The binder covers a surface of 3-hydroxyacyl-ACP dehydratase from Flavobacteriaceae where helices, a strand edge and several loops meet. Much of this surface is hydrophobic, with histidine, arginine and glutamate side chains set among the nonpolar ones. The binder is a nanobody (VHH).

Target sequence: MKIPITNLADLKKLLPHREPMMMVDSLLDFSEGKATVGFTILKDNLFVANNEFSETGLIEHMAQAAALYTGYKNYADNLPAKEGFIASIKTVSIQHLPKVNAYLKTEVAIVYELMHLTTVKLSIFNGNFEIANAEMNLMLNVS

Starting nanobody: EVQLVESGGGLVQAGGSLRLSCVASGIPLSGFSLAWYRQPPGNERDWVATIMLGLPLYADSVKGRFTVSRDNAKNTLYLQMNSLEPEDTATYYCWDEGAGIWGQGTLVTVSS

Structure prediction before any mutation:
């Protein structure tokens, strides 16, 4: 798979989520400890009401963006798929709820890694404006 | 040790009801997102229902007939399935998105 990944069939290889519960539609960029994830908010989206994408939708989108980073990293490293486990959602800050047809770009950045703990920062942009961010602690499910 | 175990599947006549349970052991169920998926025979896995931050969400095909709920004291996720149809025949899987864990599945067969 080549970046940018915009094909739904390829995204399904990287994520366990399925339509209509998919809240990402592209992997636009990937580099050491960083990724950019795209998402266009469509009118029929599960989290849309009154032309607006909900707070819960934004949180799910950020969780899926983190999962997409991890899924692609394992694919690129020729590692078996391993699902991360969200140990905690440390912070969530939402400044604005985006409207239908907004094109979101979400930056995923690794802030800290030690052993099985990975802290990621998610920053959602609509154009040049950051509309939401979160920090999440992830752990690999090691059995 | 850490696992999700589904139960409550079985054979039921169309129009009947079943209640599926998904018990987590080794960890508490995530407060973030818990879901039911199903895989009909010979088909891909489909989304059925999610409870996320207390908000239940349903696929159109099951809306009004199925209810997802959780009981934190019992560390259990439920799927109440009413007015069952043959098209509901599938293996039902519990998924804890926060924990990144799937159950082993429980088979539901709906006969006409």
């Amino acid at each position: 798979m080549k970046i940018p990944i915009t094909n739904l069939a390829d995204l399904k290889k990287l994520l366990p989520h399925r339509e209509p519960m998919m809240m990402v539609d592209s992997l636009l960029d990937f580099s050491e400890g960083k990724a950019t994830v795209g998402f266009t908010i469509l009118k029929d989206n599960l989290f849309v009401a009154n032309n607006e994408f909900s707070e819960t939708g934004l949180i799910e989108h950020m969780a899926q963006a983190a999962a997409l980073y991890t899924g692609y990293k394992n694919y690129a490293d020729n590692l078996p798929a391993k699902e991360g486990f969200i140990a905690s959602i440390k912070t969530v800050s939402i400044q604005h709820l985006p409207k239908v047809n907004a094109y979101l770009k979400t930056e995923v950045a690794i802030v800290y890694e030690l052993m099985h703990l990975t802290t990621v920062k998610l920053s959602i942009f609509n154009g040049n404006f950051e509309i939401a961010n979160a920090e999440m602690n992830l752990m690999l499910n090691v059995s | 040790e850490v696992q999700l175990v589904e139960s409550g599947g079985g054979l039921v006549q169309a129009g009947g009801s079943l209640r599926l349970s998904c018990v987590a052991s080794g960890i508490p169920l995530s407060g973030f997102s818990l879901a039911w998926y199903r895989q009909p025979p010979g088909n891909e896995r489909d989304w059925v229902a999610t409870i996320m931050l207390g908000l239940p969400l349903y696929a159109d095909s099951v809306k009004g007939r199925f209810t997802v709920s959780r009981d934190n004291a019992k560390n259990t996720l439920y799927l109440q399935m009413n007015s069952l149809e043959p098209e509901d025949t599938a293996t039902y899987y519990c998924w804890d998105e926060g924990a990144g864990i799937w159950g082993q599945g429980t088979l539901v067969t709906v006969s006409s």

Residues are numbered sequentially along each chain, not by an antibody scheme. All structures and outcomes here are computed, not measured in an assay.

In the starting model, binder F32 in CDR1 rests on target A63, I86 and I89, while CDR2 covers target F47, T56, I59 and E60. CDR3 hydrogen-bonds to target H17 and E83 and to the backbone of I86. From the framework, binder Y37 meets target R18, and binder W47 lies against target P20, M21 and L46. Each variant is built on and compared with the template, meaning the best design so far.

## E97→Y/A99→I

The E97→Y/A99→I variant falls far short of the template in predicted binding. In the template's CDR3, E97 lies against target H17 and hydrogen-bonds to it, while A99 touches target F85. The variant has no reliable pose, so its contacts are unknown. The larger side chains may crowd the loop, but their effects cannot be separated. Neither is kept.

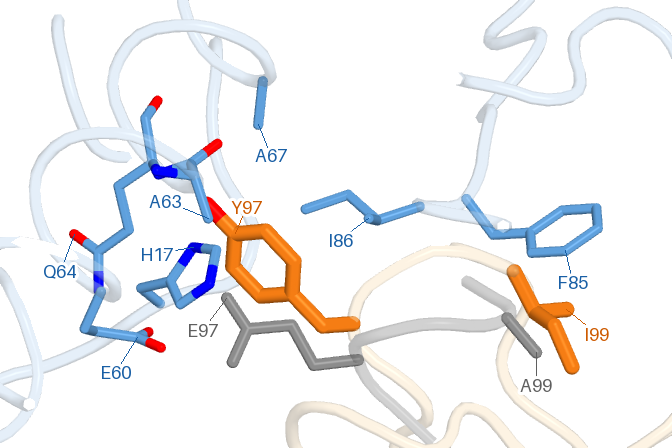
E97→Y/A99→I near target H17, E60 and F85, with old side chains in gray, new ones in orange and target residues in blue. In every panel, a dashed line is a polar contact in that particular model; the text goes by what most predictions agree on, which may be fewer bonds.

## L53→I/G100→H

Introducing L53→I/G100→H is predicted to lower binding. Binder L53 in CDR2 contacts target I59, and binder G100 in CDR3 only grazes target E83, G84 and F85. Isoleucine moves a branch closer to the backbone, and histidine adds a ring where there was no side chain. Either could disturb the fit, but the variant cannot be placed with confidence. The template stands.

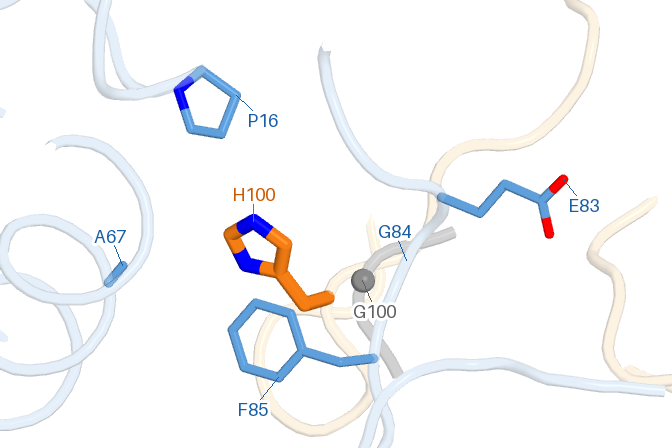
G100→H with target E83, G84 and F85.

## P28→F/M52→F

The P28→F/M52→F variant is dropped, as it is predicted to bind far worse. Binder P28 in CDR1 has no consistent target contact, whereas M52 in CDR2 fits against target F47, T56 and E60. A rigid ring may not suit the space that flexible methionine occupies, and losing proline could also alter CDR1. No dependable pose is available to distinguish these possibilities.

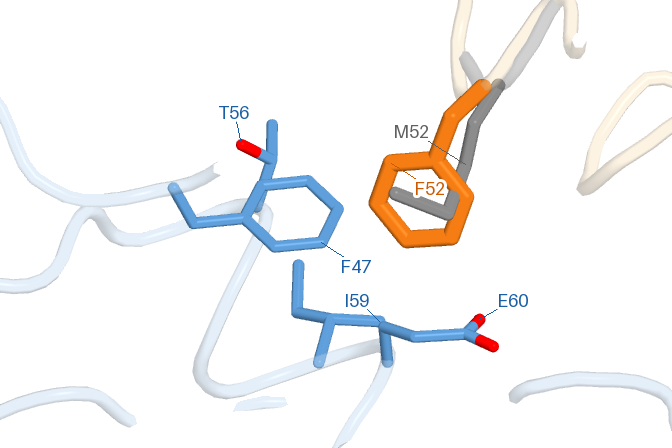
M52→F with target F47, T56, I59 and E60.

## E97→L

For the E97→L variant, predicted affinity falls relative to the template. Binder E97 sits near the like-charged target E60, so a neutral residue could in principle relieve repulsion. Leucine, however, cannot form a side-chain hydrogen bond with target H17. That loss may outweigh any relief, although the variant's pose is too uncertain to show it. Glutamate stays.

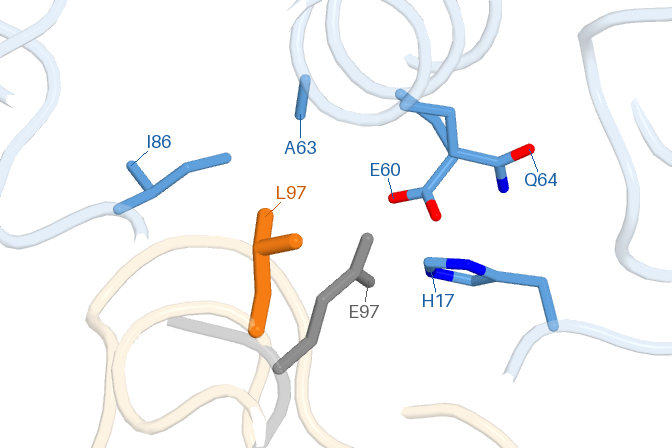
E97→L with target H17, E60, A63 and Q64.

## G100→R

Here G100→R lowers predicted binding, and the template is unchanged. The substitution puts a long, charged side chain where CDR3 skims target E83, G84 and F85. Despite the acidic neighbor, no well-defined complex emerges. The position may depend on glycine's small size or its backbone freedom.

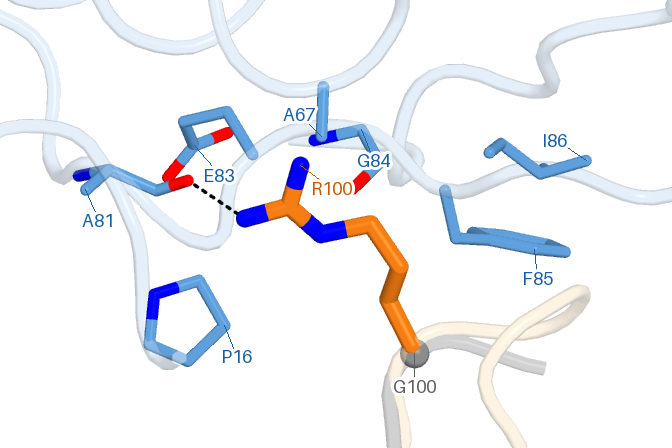
G100→R with target P16, E83, G84 and F85.

## M52→I/L57→F

With M52→I/L57→F, the binder's modelled hold on the target is far tighter. Both CDR2 positions keep their partners: binder I52 contacts target F47, T56 and E60, and binder F57 contacts target F47. Elsewhere, framework R45 gains a hydrogen bond to the backbone of target P16, while coming near the like-charged target R18.

Isoleucine is less flexible than methionine, and phenylalanine offers an aromatic partner to target F47, so the pair plausibly fits the same patch more snugly. Neither substitution can be credited alone, and both enter the template.

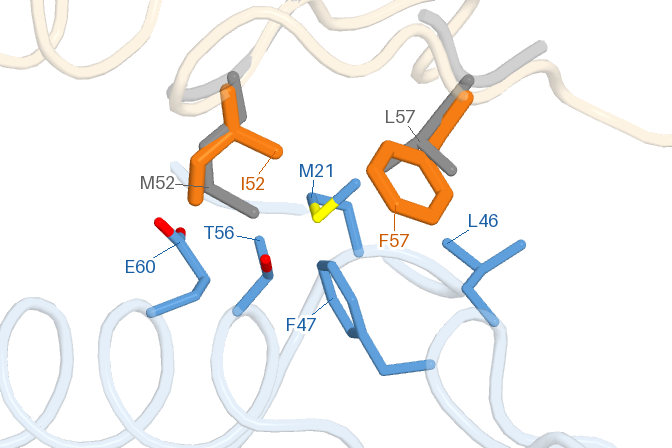
M52→I/L57→F with target L46, F47, T56 and E60.

## G31→S

The G31→S variant outperforms the template in predicted binding. Neither glycine nor serine at this CDR1 position makes a persistent target contact, so the contacts do not explain the gain. Serine may restrict the loop's flexibility next to binder F32. S31 is carried forward.

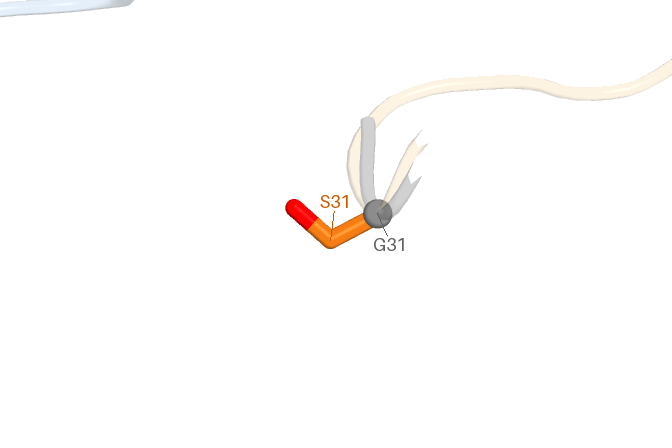
G31→S, with no target residue close enough to be drawn.

## G100→F

Introducing G100→F is expected to lower binding sharply. Where glycine only brushed the target, binder F100 contacts target A67 and F85 and forms backbone hydrogen bonds with target G84 and F85. Meanwhile, binder F57 loses a contact it makes with target L46 in the template. Accommodating the ring may shift the binder at a cost elsewhere, so added local contacts need not mean a better interface. Glycine is retained.

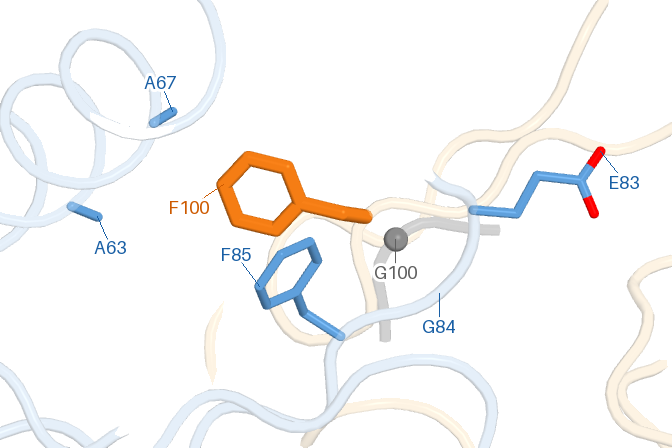
G100→F with target A67, E83, G84 and F85.

## I52→F/A99→S

The I52→F/A99→S variant is set aside, with far worse computed binding. In the template, I52 sits against target F47, T56 and E60, and A99 lightly touches target F85. The variant's placement is unresolved. This result and the earlier one with F52 are consistent with a site too confined for a ring, although each includes another substitution that may contribute.

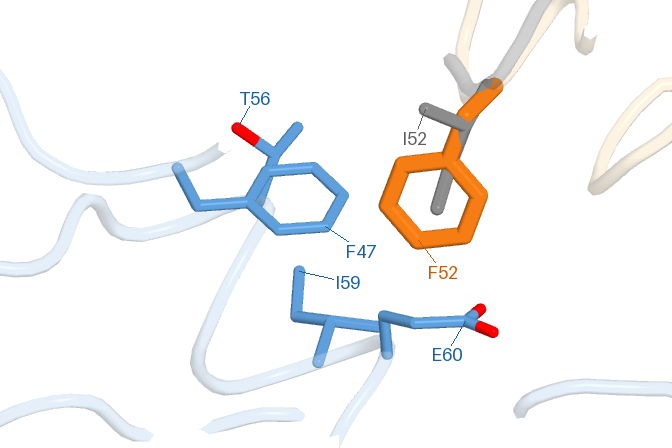
I52→F with target F47, T56, I59 and E60.

## F32→L

For the F32→L variant, predicted affinity drops steeply. The template's F32 reaches from CDR1 across target I59, A63, I86 and I89, bridging helix and strand. Leucine retains only I89. Hydrophobic character alone appears insufficient, probably because spanning this patch takes the breadth of the ring. F32 stays.

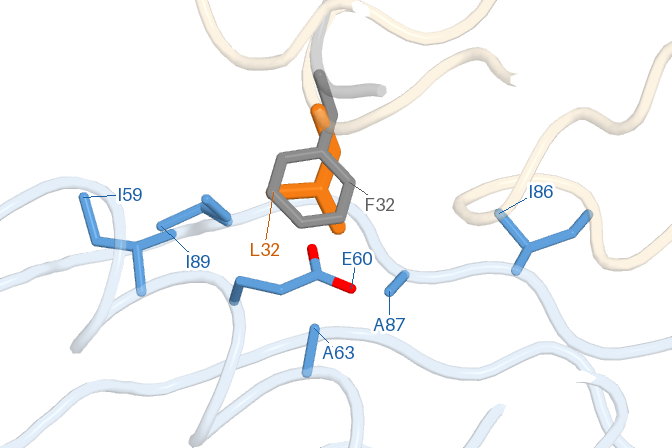
F32→L with target I59, A63, I86 and I89.

## P56→T

Here P56→T raises predicted binding. Binder position 56 in CDR2 has no stable target contact before or after, but its neighbor L55 now rests on target T56. Removing proline's backbone constraint may let the loop settle against the helix, which would make the benefit indirect. The substitution joins the template.

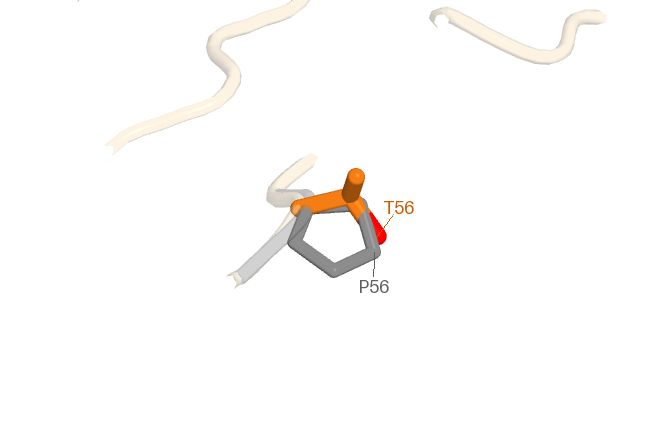
P56→T, with no target residue near enough to be shown.

## F32→G/G100→L

With F32→G/G100→L, the modelled hold on the target is far looser. Binder G32 gives up all the contacts that F32 makes in this template, with target I59, E60, A63, I86 and I89. Binder L100 comes to rest on target F85.

The surrounding interface also rearranges. Binder S33 gains a hydrogen bond to target E60, and binder Y37 and E97 gain contacts with target H17 and A63, respectively. Binder L53 and L55 lose their respective contacts with target I59 and T56, and binder W95 loses its hydrogen bond to target E83. Given the earlier single substitutions at both positions, either change could be costly. Neither is kept.

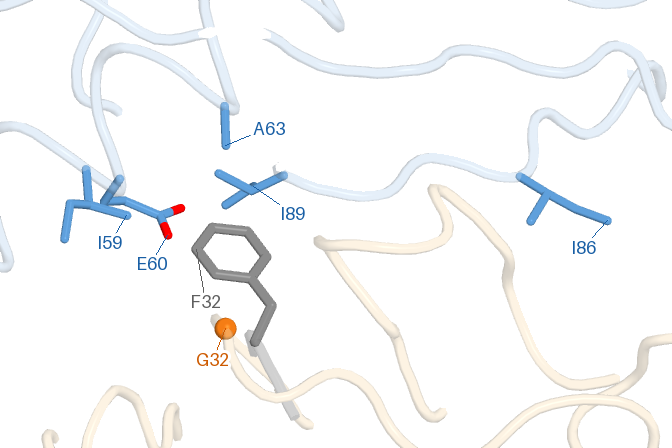
F32→G with target I59, E60, A63, I86 and I89.

## F32→M/A99→K

The F32→M/A99→K variant underperforms the template in predicted binding by a wide margin. Binder M32 reaches target I59 and I89 but not E60, A63 or I86, while binder K99 contacts target F85 as alanine did. Binder I52 also parts from target F47, and the hydrogen bond from binder W95 to target E83 disappears. Incomplete coverage by methionine would echo the leucine result, though lysine may share responsibility. The template stands.

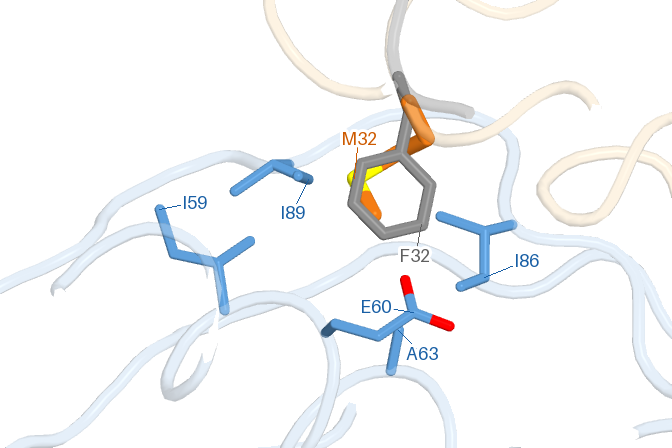
F32→M with target I59, E60, A63, I86 and I89.

## S33→N/E97→P

Introducing S33→N/E97→P is predicted to lower binding greatly. Binder S33 in CDR1 makes only marginal contact with target E60, whereas binder E97 hydrogen-bonds to target H17. Proline cannot supply that side-chain bond and may distort the adjacent G98, which pairs with the backbone of target I86. Without a trustworthy pose this remains an inference, and asparagine may also matter. Both are discarded.

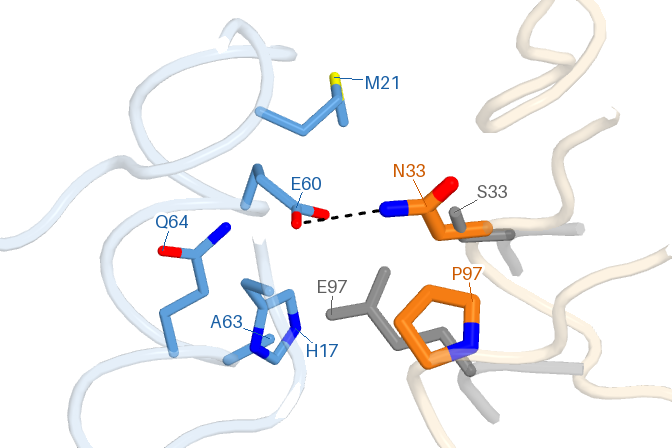
S33→N/E97→P with target H17, M21 and E60.

## E97→R

The E97→R variant is dropped, with far weaker predicted binding. Binder R97 keeps a hydrogen bond to target H17 and replaces the like-charge pairing with a salt bridge to target E60. However, it no longer nestles against H17. Binder F32 also loses target I59, and binder W95 loses both its packing and its hydrogen bond with target E83. The longer side chain may obtain its salt bridge by displacing other parts of the interface.

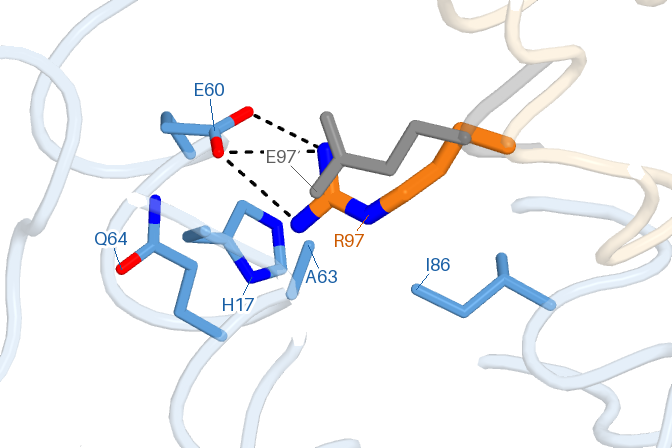
E97→R with target H17, E60, A63 and Q64.

## The resulting design

The best design carries G31→S/M52→I/P56→T/L57→F. It is predicted to bind far better than the starting nanobody, and its interface is modelled with confidence.

Final sequence: EVQLVESGGGLVQAGGSLRLSCVASGIPLSSFSLAWYRQPPGNERDWVATIILGLTFYADSVKGRFTVSRDNAKNTLYLQMNSLEPEDTATYYCWDEGAGIWGQGTLVTVSS

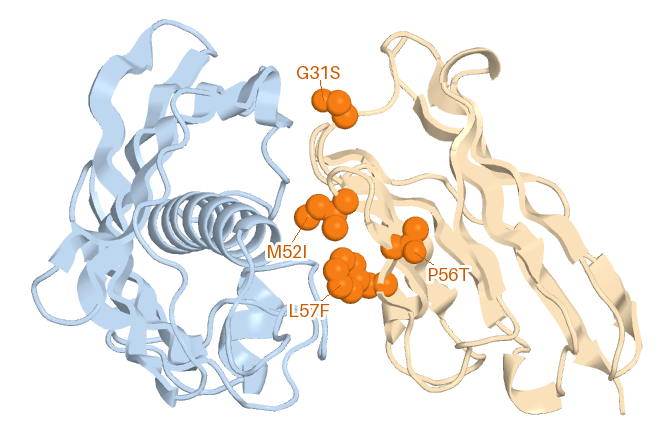
The whole final complex, with the target in pale blue, the binder in pale orange and the side chains that differ from the start as orange spheres.

## What the target favors

The predictions favor a broad aromatic side chain at binder position 32, where phenylalanine spans target I59, E60, A63, I86 and I89. In CDR2 they favor the hydrophobic pair I52 and F57 around target F47, with binder L53 and L55 against the helix at target T56. Serine at binder position 31 and threonine at 56 are also preferred, possibly through loop conformation, since neither contacts the target steadily.

In CDR3, the predictions favor keeping glutamate at 97 against target H17, despite the nearby like charge, and glycine at 100. Binder W95 and framework W102 hydrogen-bond to target E83, binder G98 pairs with the backbone of target I86, and binder A99 touches target F85. Binder Y37, R45, W47 and T50 cover the target loop from P16 to M21. These supporting roles rest on the modelled structure, as none of those residues is varied alone.

The predictions disfavor smaller or non-aromatic replacements for binder F32, added bulk at 100, and each replacement tried for E97. Phenylalanine at 52 and substitutions at 99 also look unfavorable, though they appear only alongside other changes. On this surface, a new salt bridge or hydrogen bond is not expected to help if it unsettles the packing already in place.